The problem at this site is covering a largely greasy patch of β-strands, rich in isoleucine, leucine and valine, while also accommodating a polar rim of lysines, histidines, asparagines and exposed backbone. The target is a bacterial MPN domain-containing protein, and the binder is a helical minibinder of 77 residues.

Target sequence: MGLKKEHFLVIQLNTKNHILKVETVSIGSLNASIVHPREVFKDAVKNSAASIILGYNHTSGDPHPSREDCQVTERIVKGGILLGIDVIDHVIIGKGNYFSFKEEGMI

Starting binder: MSEEMEEIFEELKELLEDKADKDDVEDMIELFNEKAAALNDNPDADNEDERVPFLIRLLILLMQIIEEAEEEEEEEQ

Every structure and binding effect described here comes from computation, and none has been measured. The baseline is the best design so far, and each trial builds on it.

## Trial 1: positions 32, 33 and 62

Introduced into the starting design, phenylalanine 32 to lysine, asparagine 33 to arginine and leucine 62 to phenylalanine produce a predicted loss in binding. Originally, binder Phe32 and Asn33 rest against target Ile19, with Asn33 hydrogen bonding to its backbone, and binder Leu62 touches target Val22. The variant has no reliable pose. Putting a charge in place of a packed aromatic ring may hurt, but the three substitutions cannot be separated.

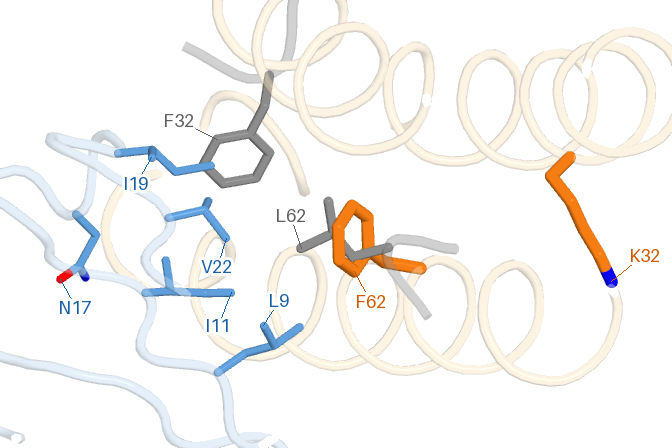
Leucine 62 to phenylalanine and phenylalanine 32 to lysine near target Ile11, Ile19 and Val22, with old side chains gray, new ones orange and target residues blue. These views use one predicted model apiece and draw its polar contacts as dashes; the text follows the consensus of the predictions, so the two can differ.

## Trial 2: positions 56 and 59

With isoleucine 56 to glutamine and leucine 59 to asparagine, the binder is predicted to associate less readily than the baseline. Binder Ile56 normally covers target Val91 and Tyr98, while Leu59 lies across target Ile11, Ile53, Gly55 and Val91. The variant cannot be placed confidently, plausibly because amides give up water here and find few hydrogen-bond partners in return.

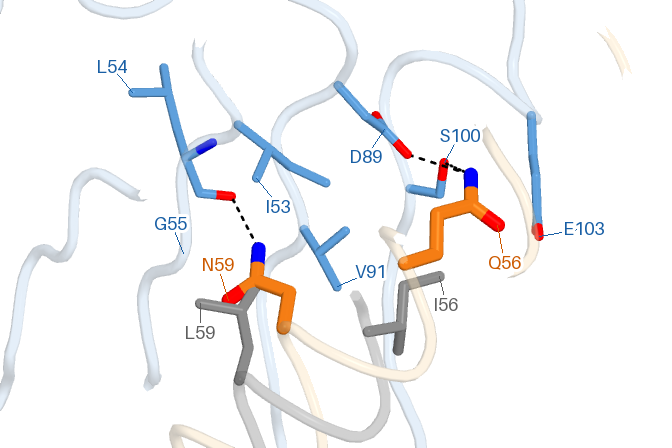
Leucine 59 to asparagine and isoleucine 56 to glutamine beside target Ile53, Gly55 and Val91.

## Trial 3: position 29

Isoleucine 29 to leucine seems to enhance predicted affinity. This helix 2 residue moves from target Ile19 and Val22 to Thr24 as the pose shifts. Binder Phe32 gains target Val22, and binder Ala36 gains Ile19. Binder Asn33 swaps its backbone hydrogen bond from target Ile19 to Val22, while Asn40 loses its bond to target Lys16. Leucine is similarly greasy but branches farther from the backbone, which may let the helix seat better. This becomes the baseline.

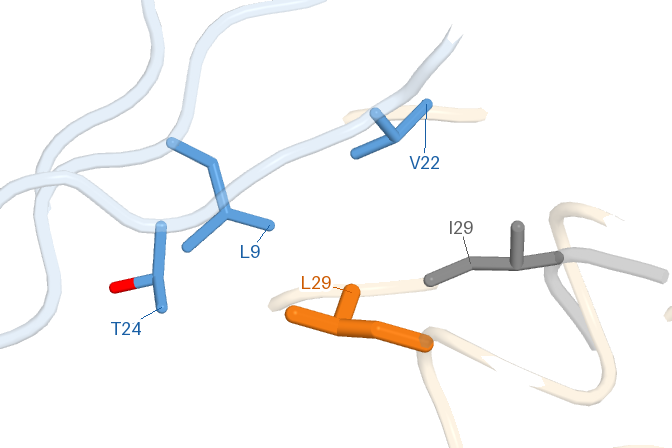
Isoleucine 29 to leucine near target Leu9, Val22 and Thr24, with the old binder laid onto the new pose.

## Trial 4: position 52

Versus the baseline, valine 52 to tyrosine binds worse in the prediction. The tyrosine keeps valine's contact with target Ile88, reaches Lys102 and hydrogen bonds to Asp89. However, binder Ile56 loses target Ile53, and Ile60 loses target Val91, although Leu59 picks it up. The bulky ring probably disturbs helix 3 more than its new hydrogen bond repays.

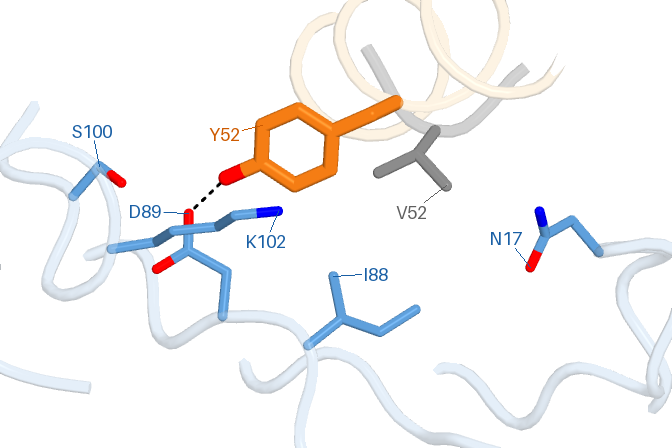
Valine 52 to tyrosine beside target Ile88, Asp89 and Lys102.

## Trial 5: positions 33 and 40

Following asparagine 33 to glutamate and asparagine 40 to alanine, predicted affinity increases over the baseline. Binder Glu33 keeps the hydrogen bond to target Val22's backbone and adds a salt bridge with Lys21. Binder Ala40 still touches target His18 but gives up asparagine's bond to the Ile19 backbone. Among other adjustments, binder Leu29 gains target Leu9 and Phe32 gains Ile11. The charge pair is an attractive explanation, though alanine's preference for helices could also contribute. Both substitutions are carried forward.

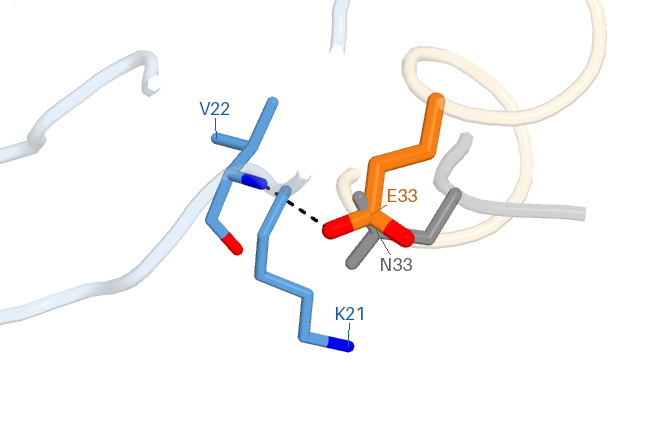
Asparagine 33 to glutamate beside target Lys21 and Val22.

## Trial 6: positions 25, 51 and 74

The model suggests that valine 25 to leucine, arginine 51 to aspartate and glutamate 74 to tyrosine leave affinity lower than before. The binder adopts a different pose. Its Arg51 had bonded to the backbone of target Lys16, whereas Asp51 bonds to the backbone of Lys4 and Lys5. Binder position 25 loses target His7, and position 74 loses Lys4. The new bonds therefore belong to a different arrangement, and no single substitution can be blamed.

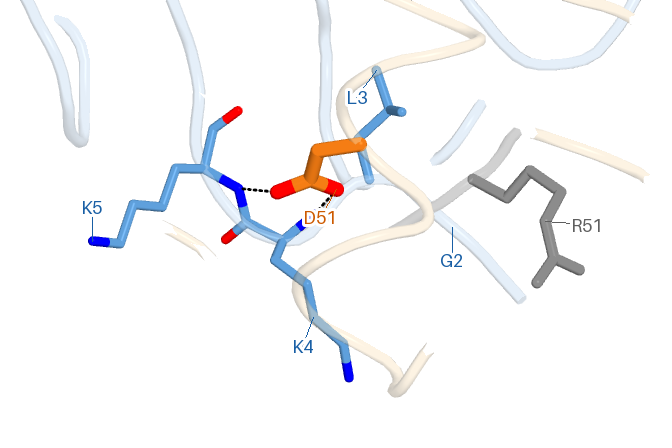
Arginine 51 to aspartate near target Leu3, Lys4 and Lys5, with the old binder laid onto the new pose.

## Trial 7: positions 25, 33 and 74

Introduced into the baseline, valine 25 to alanine, glutamate 33 to tyrosine and glutamate 74 to arginine produce a large predicted loss in binding. No trustworthy pose emerges. Binder Tyr33 cannot form a salt bridge with target Lys21, Arg74 brings positive charge to a position that faced target Lys4, and Ala25 offers target His7 less surface. Any of these could matter.

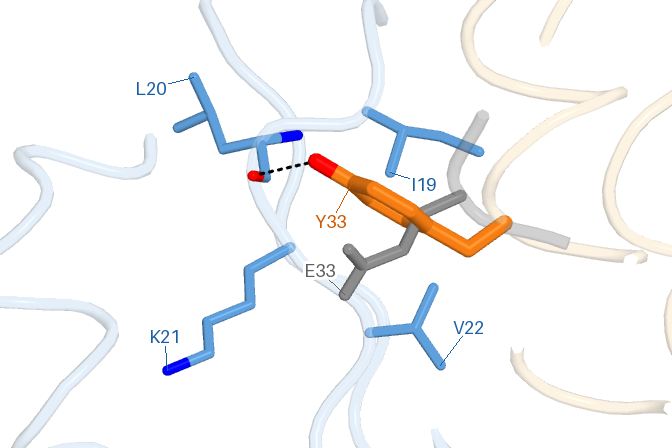
Glutamate 33 to tyrosine near target Leu20, Lys21 and Val22.

## Trial 8: positions 56, 60 and 70

With isoleucine 56 to tyrosine, isoleucine 60 to threonine and glutamate 70 to glutamine, the binder is expected to associate far less readily. In the baseline, the two isoleucines cover target Ile53, Val91 and Tyr98, and Glu70 hydrogen bonds to target His7. The variant's placement is uncertain, so crowding by tyrosine and poorer packing by threonine are only possible causes.

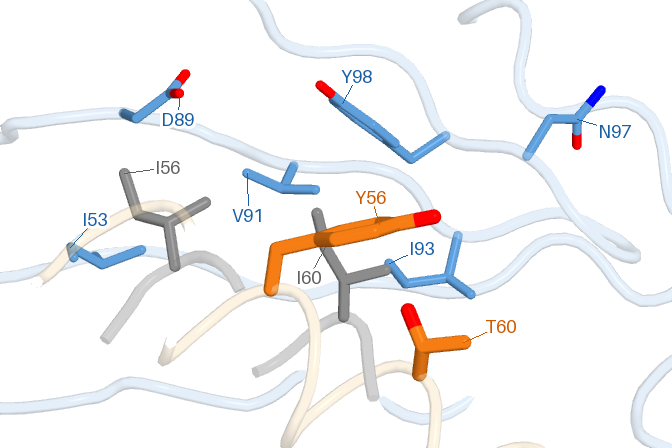
Isoleucine 56 to tyrosine and isoleucine 60 to threonine near target Ile53, Val91 and Tyr98.

## Trial 9: positions 29, 64 and 70

Leucine 29 to phenylalanine, glutamine 64 to methionine and glutamate 70 to alanine seem to diminish predicted affinity sharply. Again, there is no dependable pose. Binder Gln64 only grazed the target around Ile93, so the likelier suspects are a ring too large for Leu29's place against target Leu9, and Ala70's inability to replace the bond to target His7.

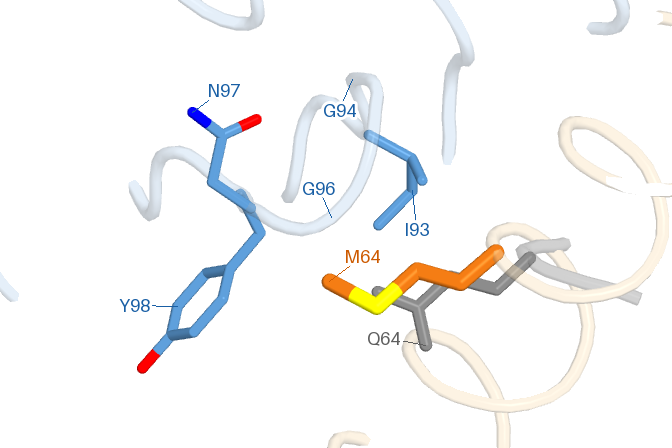
Glutamine 64 to methionine near target Ile93, Gly96 and Asn97.

## Trial 10: position 63

Versus the baseline, methionine 63 to isoleucine is predicted to bind far worse. Binder Met63 spans target His7, Leu9, Gly55, Tyr56, Asn57 and Ile93. Isoleucine loses His7 and Tyr56, and binder Val25 and Leu29 also lose their contacts with target His7 and Leu9. Both side chains are hydrophobic, so shape is the likely issue: a long, flexible chain reaches where a short, branched one cannot.

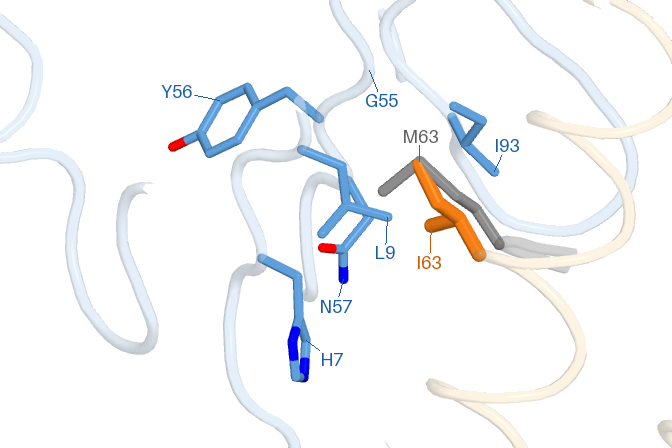
Methionine 63 to isoleucine among target His7, Leu9, Gly55, Tyr56, Asn57 and Ile93.

## Trial 11: positions 37, 48 and 67

Following alanine 37 to lysine, glutamate 48 to proline and glutamate 67 to methionine, computed affinity increases over the baseline. Binder Lys37 lies along target Ile19 and Leu20 and bonds to the Leu20 backbone, where alanine made no steady contact. Binder Met67 settles against target Asn57, Ile93 and Gly94, a region glutamate only brushed. Pro48 has no lasting target contact, though it might stabilize the start of helix 3. The credit cannot be divided, and all three join the baseline.

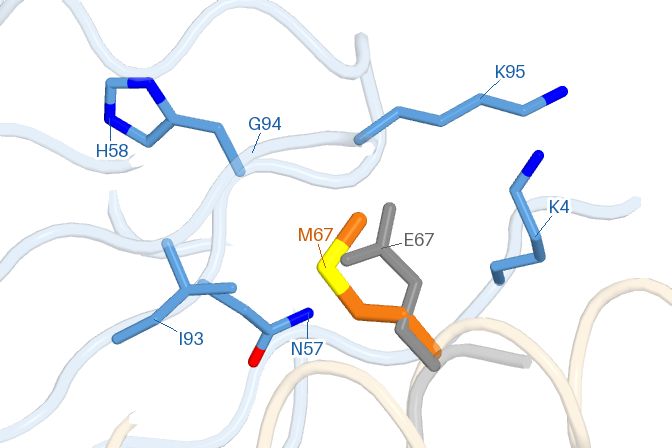
Glutamate 67 to methionine beside target Asn57, Ile93 and Gly94.

## Trial 12: positions 56 and 69

The model suggests that isoleucine 56 to threonine and alanine 69 to lysine leave affinity much lower than before. Binder Ile56 sat against target Ile53, which the smaller, more polar threonine only skims. Position 69 has no steady target contact either way. Binder Glu33 also loses its salt bridge and backbone bond, suggesting that the disturbance spreads to helix 2.

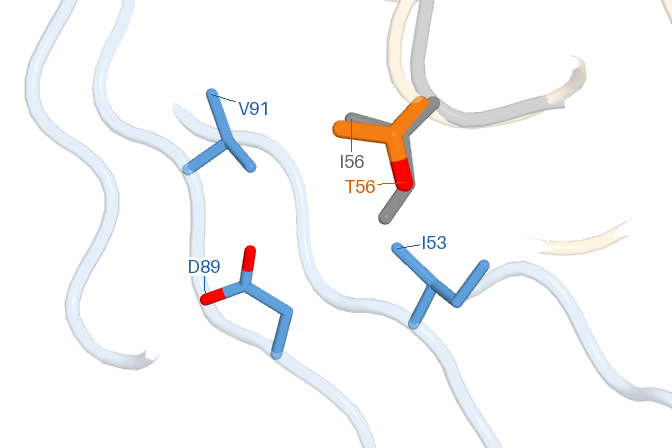
Isoleucine 56 to threonine near target Ile53, Asp89 and Val91.

## Trial 13: positions 17, 52 and 63

Introduced into the baseline, glutamate 17 to glutamine, valine 52 to alanine and methionine 63 to isoleucine produce a large predicted loss in binding. Binder position 17 stays off the interface, Ala52 keeps target Ile88 but loses Asn17, and Ile63 again misses target His7 and Tyr56. Given trial 10, position 63 may explain much of this.

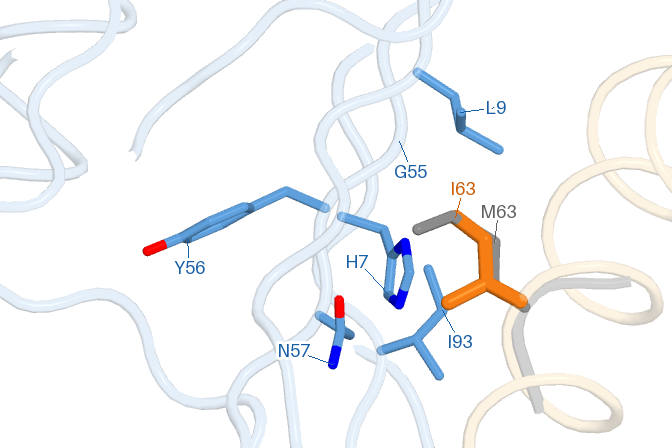
Methionine 63 to isoleucine near target His7, Leu9, Tyr56 and Ile93.

## Trial 14: positions 51 and 63

With arginine 51 to leucine and methionine 63 to isoleucine, the binder is predicted to associate less readily. Binder Leu51 touches target Asn17 but cannot make arginine's hydrogen bonds to Lys16 and His18, and Ile63 shows the same shortened reach. The decline is milder than in the other Ile63 trials, which the contacts do not explain.

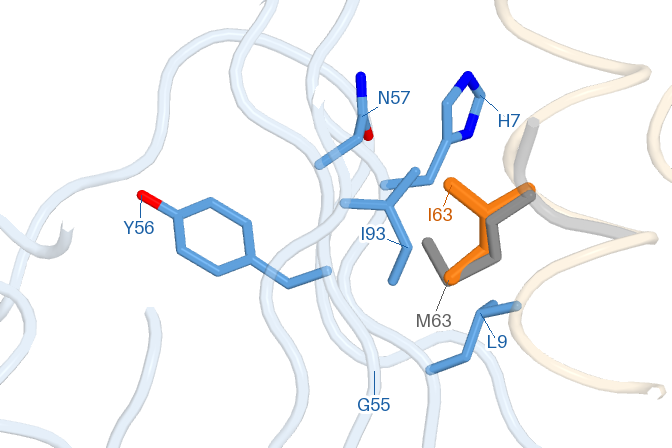
Methionine 63 to isoleucine beside target His7, Gly55, Tyr56 and Asn57.

## Trial 15: positions 56 and 67

Isoleucine 56 to histidine and methionine 67 to isoleucine seem to diminish modelled affinity greatly. Binder His56 leaves target Ile53 for Val91 and Tyr98 and hydrogen bonds to Asp89, while Ile67 loses target Gly94. As in trial 4, a bond to Asp89 apparently fails to offset altered packing.

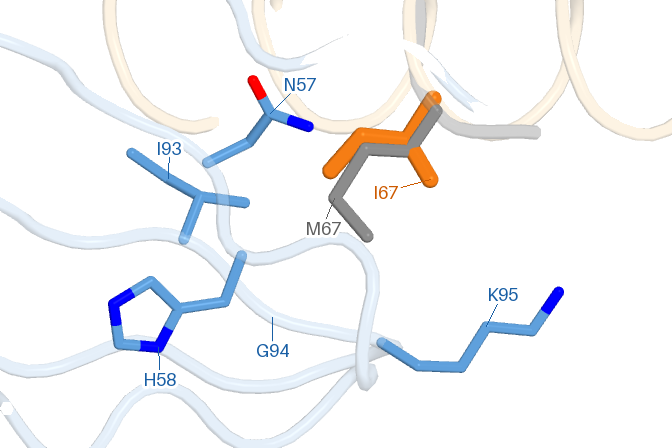
Methionine 67 to isoleucine beside target Asn57, Ile93 and Gly94.

## Trial 16: position 47

Versus the baseline, asparagine 47 to aspartate is predicted to bind about equally well. Neither side chain in this binder loop holds a contact with the target, so the added charge presumably faces solvent. The baseline stays unchanged.

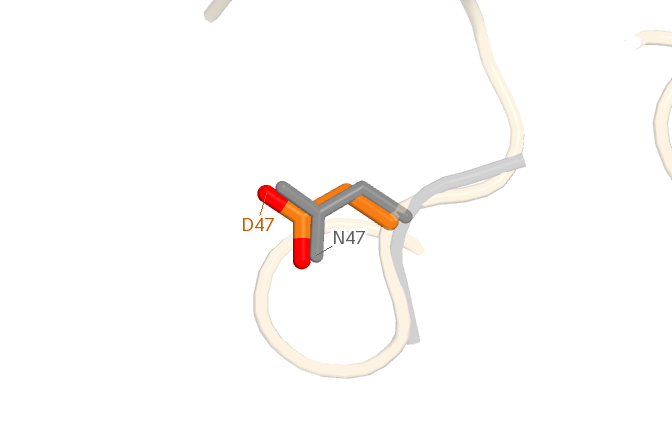
Asparagine 47 to aspartate, with no target residue close enough to be drawn.

## What the target wants

The best design comes from trial 11 and carries Leu29, Glu33, Lys37, Ala40, Pro48 and Met67. It has a confidently modelled interface and is predicted to bind far better than the start.

Final binder: MSEEMEEIFEELKELLEDKADKDDVEDMLELFEEKAKALADNPDADNPDERVPFLIRLLILLMQIIMEAEEEEEEEQ

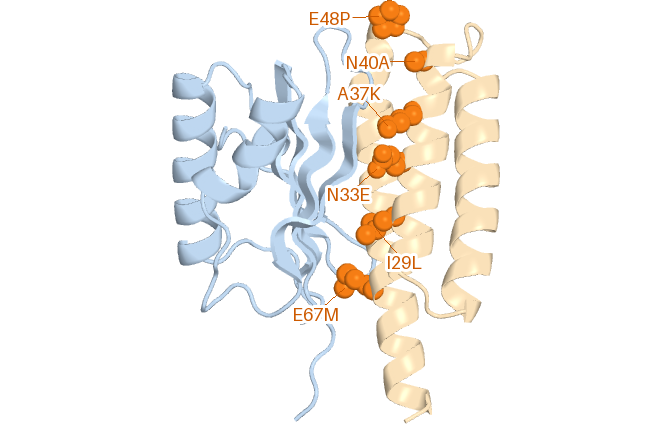
The final complex, with the target pale blue, the binder pale orange and side chains that differ from the start shown as orange spheres.

The predictions favor a closely fitted hydrophobic center. On binder helix 3, that means valine at 52, aliphatic side chains at 56, 59 and 60 over target Ile53, Ile11 and Val91, and flexible methionines at 63 and 67 around target Asn57 and Ile93. On helix 2, Leu29 and Phe32 cover target Leu9, Ile11 and Val22. The evidence is clearest for Leu29, Val52 and Met63, whose positions were changed singly.

At the rim, the favored design pairs binder Glu33 with target Lys21, Lys37 with the Leu20 backbone, Arg51 with Lys16 and His18, and Glu70 with His7, though none of these was tested alone. The predictions argue against isoleucine at 63 and tyrosine at 52 and, less directly, against polar or bulky replacements at 56. They give no support to gaining a hydrogen bond at the expense of central packing.